Scientist: This site on a bacterial SET domain protein-lysine N-methyltransferase mixes aromatic rings with polar side chains and backbone groups. How does a nanobody cover the greasy surfaces while replacing the hydrogen bonds that polar groups would make with water?

The target is: MKTMVQNSSIHGRGLFSSTEIKEGEHIGTFEGIPAKRNNKYILWLEEEKGLIPYRIINEMKYANHSTSPNAELDGLNMFATKRIFIGEEITFHYGSDWS

The starting nanobody is: QVQLVESGGGSVQAGGSLRLSCAASGSDFSEYNVGWFRQAPGKEREGVAALITIDGSTYYANSVKGRFTVSLDNAKNTVYLQMNSLKPEDTALYYCAATENYFLHGFKAEFFDYWGQGTQVTVSA

Predicted complex (target, then binder):
Amino acid sequence: MKTMVQNSSIHGRGLFSSTEIKEGEHIGTFEGIPAKRNNKYILWLEEEKGLIPYRIINEMKYANHSTSPNAELDGLNMFATKRIFIGEEITFHYGSDWS
Amino acid sequence: QVQLVESGGGSVQAGGSLRLSCAASGSDFSEYNVGWFRQAPGKEREGVAALITIDGSTYYANSVKGRFTVSLDNAKNTVYLQMNSLKPEDTALYYCAATENYFLHGFKAEFFDYWGQGTQVTVSA
């Protein structure tokens, strides 16, 4: 287990590193099931059929947003964009399709 | 469940200003990400501005950037849209929308669960 859930200084609970994580290393995978409605832990994924909502059911859902993150998503997989020290909060940019 | 009521719409001449309000009841806005949308006659609903309450980040459609400002007053449980330098093309029905989704990342209406009834803004040349 590379991650743990703790109280966050950013918001609520957060996802934290339990090991040292190297730049480019796989941190974890969002586990989701198709959902009919929006709620707190829905990831909207663009697929060939359009935007599909997935309810995230594992601890990855606690990863908080940052404008200066240390991780990024590729699909449902999260990767470190820089070295992450033990006990450091793991964050990603939720996205900015605002145009 | 949160209920949203917009106010502050009206008629104004081009170059003028209006401030829209979106008052929430049933829950605090601090629990939600908020968006403003608008729909002009014969056009599809479009995103205007958004406020990410976790970190206070704000986002704007290119057509309003630099003219509109979204803000939150937690004490009044109210989100504002300050609209300056208004143009006739800003004429529309303006909606406040909210979602508890933490992963909000764009102006898709599908991302928002709670909607107000709208307030009309009319900008004359």

Colleague: Every structure and outcome here comes from computation, not measurement. Numbering runs sequentially along each chain, with no antibody scheme. Each nanobody mutant is compared with its parent, the best design so far.

Scientist: Do Tyr102→Gly and Phe103→Tyr, in CDR3, strengthen predicted binding?

Colleague: No, it is predicted to weaken greatly. The parent's Tyr102 rests against target His11 and Tyr41, while its Phe103 nestles among target Tyr41, Ile42, Leu43, Lys61, Phe92 and Tyr94. The mutant cannot be placed reliably, so its contacts cannot tell us which substitution matters.

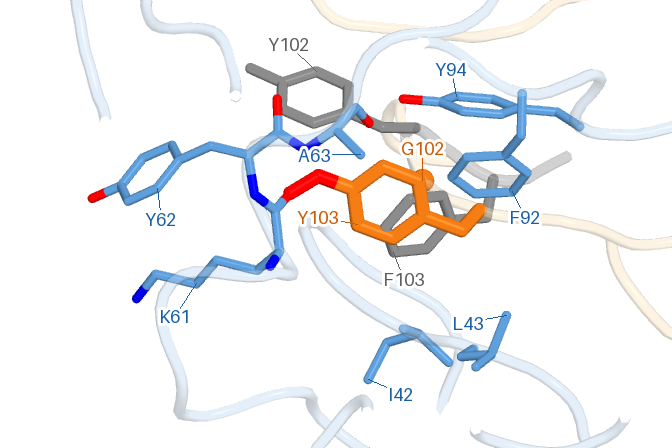
Tyr102→Gly and Phe103→Tyr, with old side chains gray, new ones orange, and target residues including Leu43, Phe92 and Tyr94 blue. In every panel, a dashed line is a polar contact in that particular model; the text follows the consensus of the predictions, so the two can differ.

Scientist: Is modelled binding preserved, improved or reduced after Tyr102→Lys and Phe107→Leu in CDR3?

Colleague: Improved, and this becomes the parent. Lys102 keeps the backbone hydrogen bond to target Lys40 and the contact with Tyr41. It leaves target His11, lies against Tyr62 and Tyr94, and hydrogen-bonds to Asn64. A long chain with a polar tip plausibly suits these surroundings. Binder Leu107 still touches target Trp98 and may share the credit.

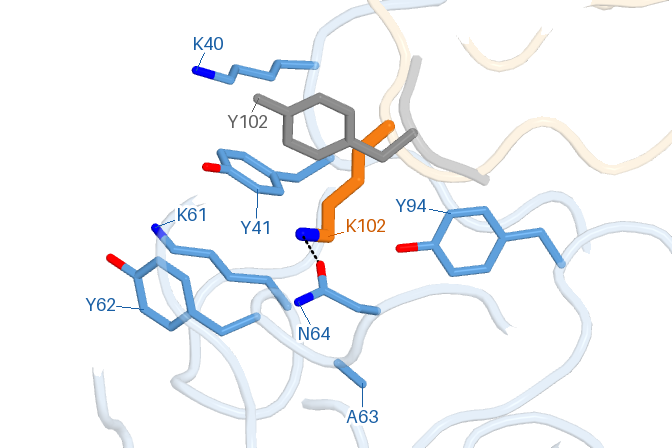
Tyr102→Lys with target Tyr41, Tyr62, Asn64 and Tyr94.

Scientist: Imagine Ile52→Pro in CDR2 with Phe112→Pro in CDR3. How would predicted affinity compare?

Colleague: It would be lower. Binder Ile52 touches target His65, and binder Phe112 grazes target Asn38; neither proline holds a contact. Binder Tyr59 also loses target His93, so proline's restricted backbone may disturb neighbouring positions.

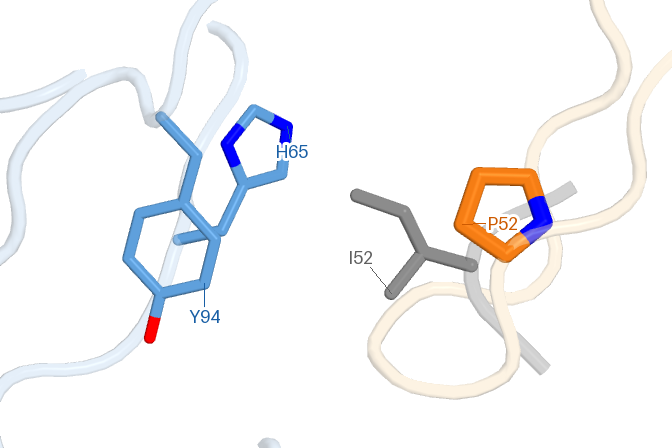
Ile52→Pro with target His65 and Tyr94.

Scientist: Does pairing Phe103→Lys with Leu107→Pro in CDR3 tighten modelled binding?

Colleague: No, predicted binding falls sharply, with no trustworthy bound arrangement. A charge may be costly in the largely hydrophobic pocket around binder Phe103, or proline may bend the loop beside target Trp98.

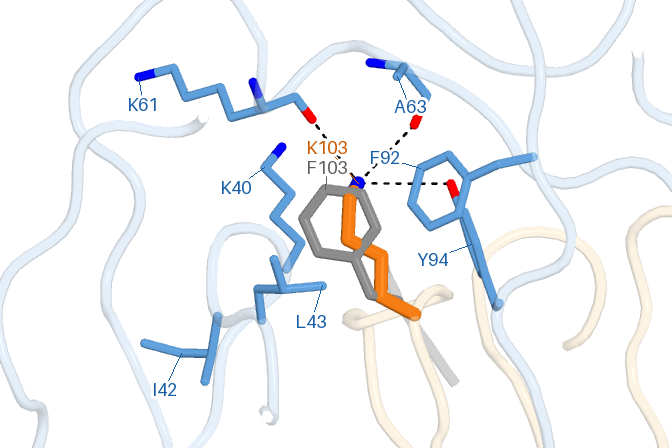
Phe103→Lys with target Leu43, Phe92 and Tyr94.

Scientist: Does Leu104→Val in CDR3 preserve, improve or reduce predicted binding?

Colleague: It preserves it, and the parent stays. Valine still covers target Trp98, though the backbone hydrogen bond to target Gly95 disappears. New contacts elsewhere, including binder Ile52 against that tryptophan, may compensate.

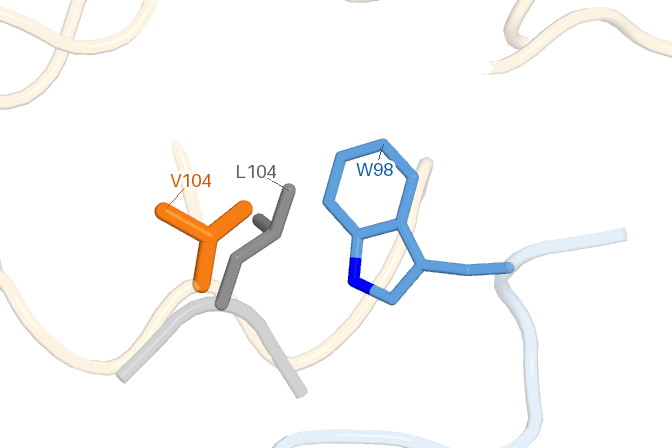
Leu104→Val with target Trp98.

Scientist: Suppose only Lys108→Trp changes, in CDR3. What affinity is expected?

Colleague: Lower than the parent's. Either side chain lies against target Leu51, so the large ring finds no new partner. Other contacts rearrange, and binder His105 loses its hydrogen bond to target Tyr94's backbone, suggesting that the bulk shifts the loop.

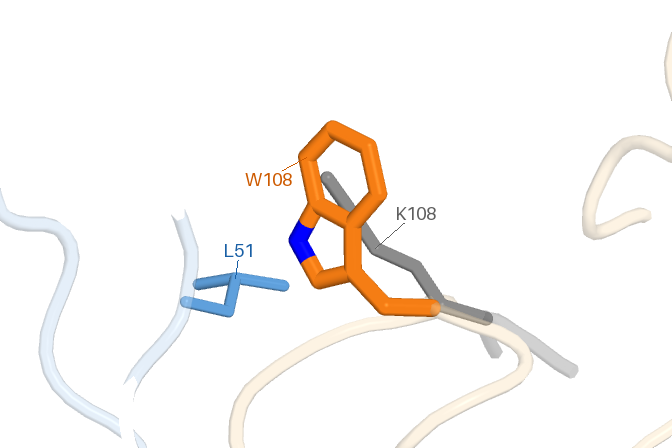
Lys108→Trp with target Leu51.

Scientist: Does Asp55→Thr in CDR2 bring stronger predicted binding?

Colleague: No, it roughly matches the parent, which is retained. Aspartate skims target His65, and threonine skims target Ile10. Losing the charge seems to matter little at this edge.

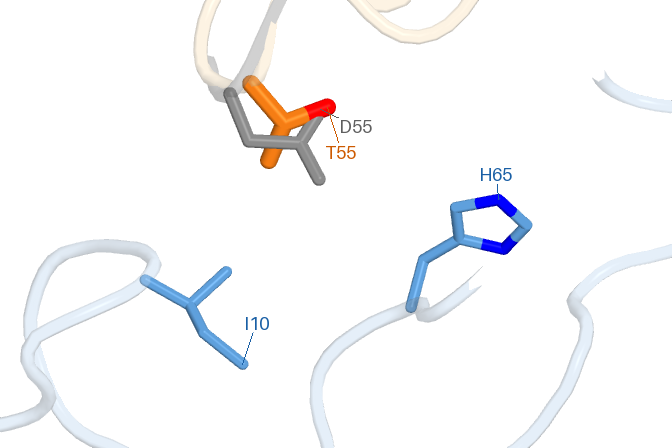
Asp55→Thr with target Ile10 and His65.

Scientist: What happens to computed binding with Gly106→Lys and Lys108→Arg in CDR3?

Colleague: It is reduced. Position 106 trades a glancing contact with target Trp98 for one with Glu46, while arginine keeps target Leu51. Binder Lys102 gains hydrogen bonds to the target backbone, but binder Asn101 loses its bond to target Asn38, and binder His105 leaves target Leu43. Those losses may outweigh the gains.

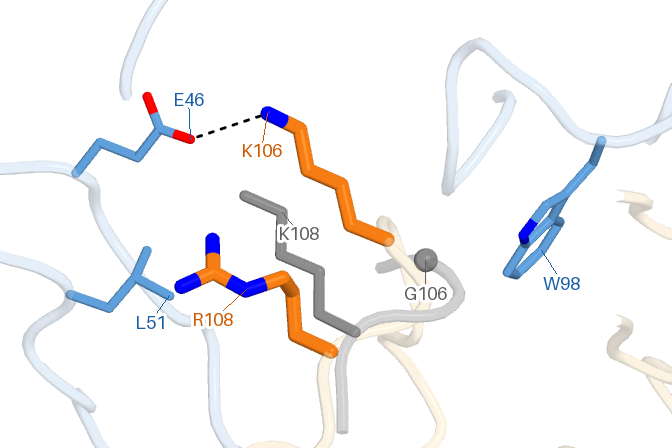
Gly106→Lys and Lys108→Arg with target Glu46, Leu51 and Trp98.

Scientist: Picture Lys102→Tyr with Phe103→Tyr. Where would predicted affinity stand?

Colleague: Far below the parent's. Binder Tyr102 regains target His11 but lacks the hydrogen bond to target Asn64. Binder Tyr103 keeps phenylalanine's neighbours and adds a hydrogen bond to target Lys61's backbone. Burying that hydroxyl may cost more than the bond repays, although its effect cannot be separated from losing the lysine.

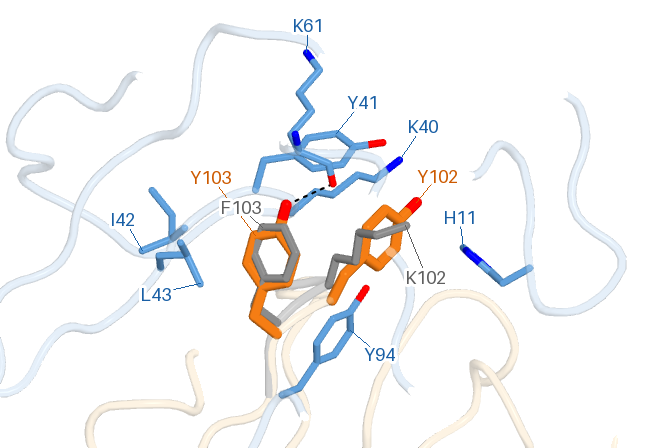
Lys102→Tyr and Phe103→Tyr with target His11, Tyr41, Lys61 and Tyr94.

Scientist: Do Asn101→Ser and Glu110→Ala in CDR3 strengthen modelled binding?

Colleague: No, it weakens. Serine keeps the hydrogen bond to target Ile42's backbone and pairs its own backbone with target Asn39, but loses the bond to target Asn38 and the packing against Ile42. It may be too short. Binder position 110 only brushes the target before and after.

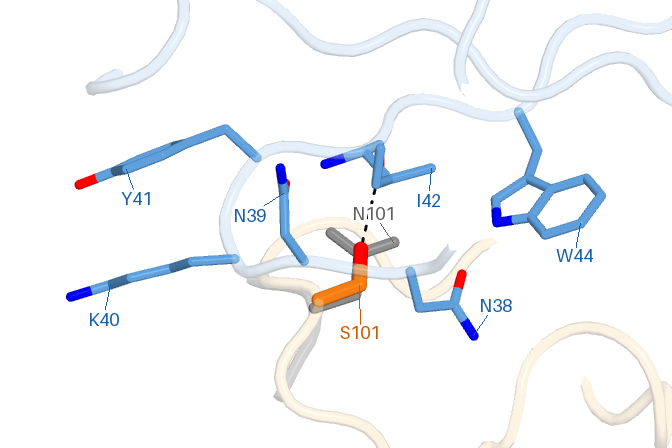
Asn101→Ser with target Asn38, Asn39 and Ile42.

Scientist: Is predicted binding maintained, raised or lowered by Gly106→Leu alone?

Colleague: Greatly lowered. Glycine grazes target Trp98, whereas leucine reaches target Leu51. Meanwhile, hydrogen bonds vanish between binder His105 and target Tyr94, and between binder Asp113 and target Asn38. The loop may need glycine's small size or backbone freedom to seat itself.

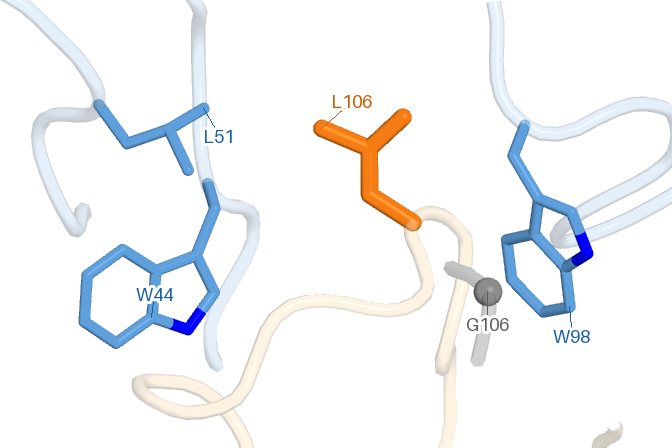
Gly106→Leu with target Trp44, Leu51 and Trp98.

Scientist: Consider Tyr32→His in CDR1 with His105→Gln in CDR3. How would expected affinity compare?

Colleague: It would be higher, and both carry forward. Gln105 retains contact with target Leu43 and Trp44, including the hydrogen bond to Trp44's backbone. It loses the bond to target Tyr94, while its own backbone bonds to target Trp98. A flexible amide may fit better here. Binder position 32 has no lasting target contact either way, but could contribute indirectly.

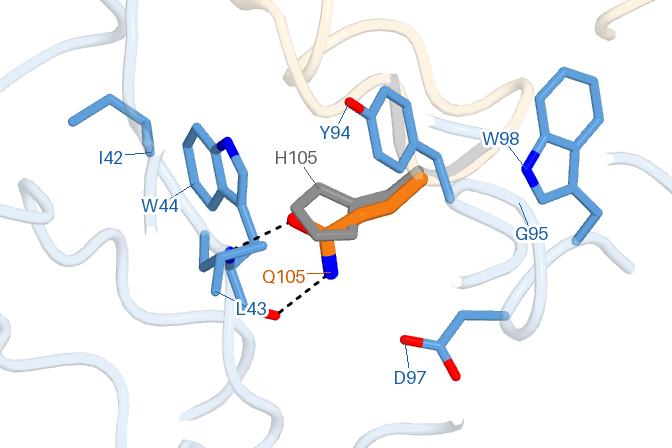
His105→Gln with target Leu43, Trp44, Tyr94 and Trp98.

Scientist: Do Asn101→Gln and Gly106→Val in CDR3 give stronger predicted binding than this new parent?

Colleague: No, weaker. Glutamine keeps the hydrogen bond to target Asn38 and adds one to Trp44, but forfeits the bond to target Ile42's backbone. Valine only skims target Leu51 and Trp98. Either the longer amide or the loss of glycine could be responsible.

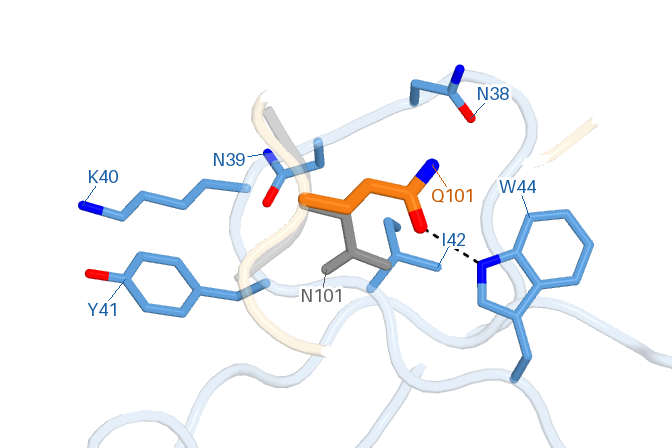
Asn101→Gln with target Asn38, Ile42 and Trp44.

Scientist: Is computed binding preserved, improved or reduced by Ile54→Ala in CDR2?

Colleague: Improved, so alanine joins the parent. It keeps target His11 but no longer touches target Asn64, while binder Lys102 gains contact with target Lys61. Since Asn64 is that binder lysine's hydrogen-bond partner, trimming isoleucine may relieve crowding around it.

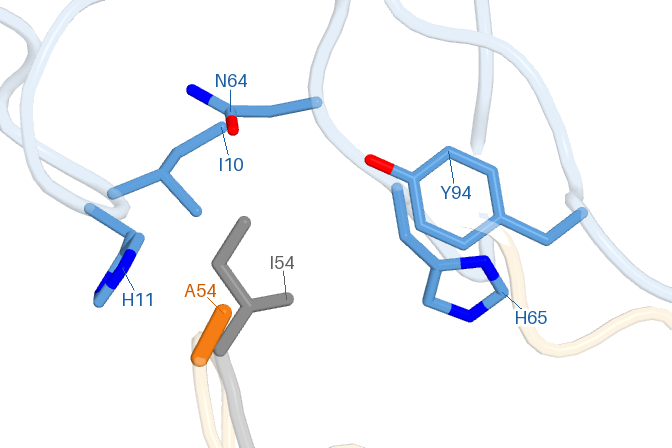
Ile54→Ala with target His11 and Asn64.

Scientist: Imagine Ile52→Leu with Asp55→Lys in CDR2. What affinity is predicted?

Colleague: Lower. Isoleucine rests against target His65 and Trp98, whereas leucine merely brushes His65. Lysine settles against target Ile10, but binder Tyr59 loses its packing on target His65 and His93 and its hydrogen bond to His93. Isoleucine's shape may support this patch, though the lysine could also disturb it.

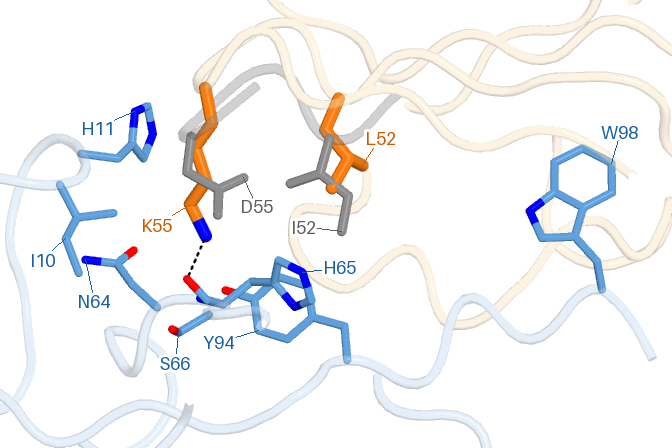
Ile52→Leu and Asp55→Lys with target Ile10, His65 and Trp98.

Scientist: Do Asn101→Thr and Glu110→Asn in CDR3 tighten predicted binding?

Colleague: No, it weakens, although binder Asn110 sits more firmly against target Trp44 and Leu51. Threonine keeps its contacts with target Ile42 and, like serine, pairs with target Asn39's backbone while losing the bond to Asn38. Of the residues tried at 101, only asparagine hydrogen-bonds to both target Asn38 and Ile42, which may explain the pattern.

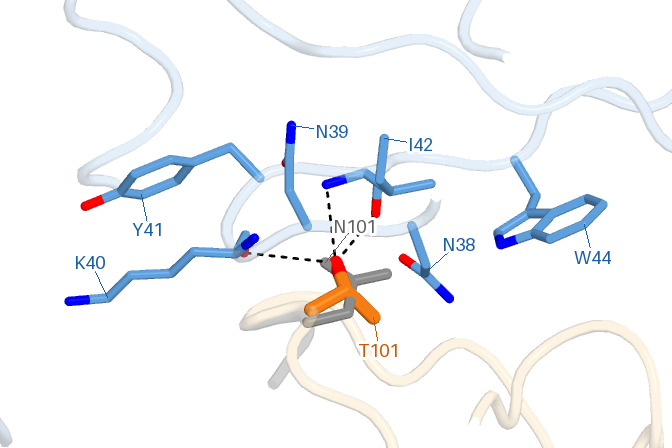
Asn101→Thr with target Asn38, Asn39 and Ile42.

Scientist: Which design comes out best overall?

Colleague: The one carrying Tyr32→His, Ile54→Ala, Tyr102→Lys, His105→Gln and Phe107→Leu. Its interface is confidently modelled, and its predicted binding is far better than the start's.

Its sequence is: QVQLVESGGGSVQAGGSLRLSCAASGSDFSEHNVGWFRQAPGKEREGVAALITADGSTYYANSVKGRFTVSLDNAKNTVYLQMNSLKPEDTALYYCAATENKFLQGLKAEFFDYWGQGTQVTVSA

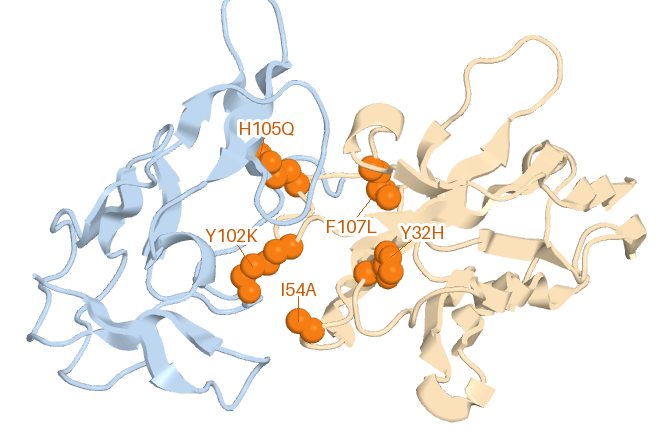
The final complex, with the target pale blue, the binder pale orange, and side chains differing from the start as orange spheres.

Scientist: So what does this target want from a binder?

Colleague: The predictions favor an interface carried by CDR3. Binder Lys102 offers a long, polar-tipped chain between target tyrosines, and Phe103 a plain aromatic ring for the hydrophobic pocket. Amides at binder 101 and 105 hydrogen-bond to the target backbone. Aliphatic residues at 104 and 107 cover target Trp98, while binder Phe111 covers target Trp44 and Leu51. In CDR2, they favor a small residue at 54, with binder Ile52 and Tyr59 against target His65 and Trp98.

They disfavor bulk at binder 106 and tryptophan at 108. Less certainly, since these come only from paired substitutions, they disfavor a hydroxyl or charge at 103, replacing Asn101, and prolines at the loop positions tried. An added contact often fails to help when existing hydrogen bonds are lost with it.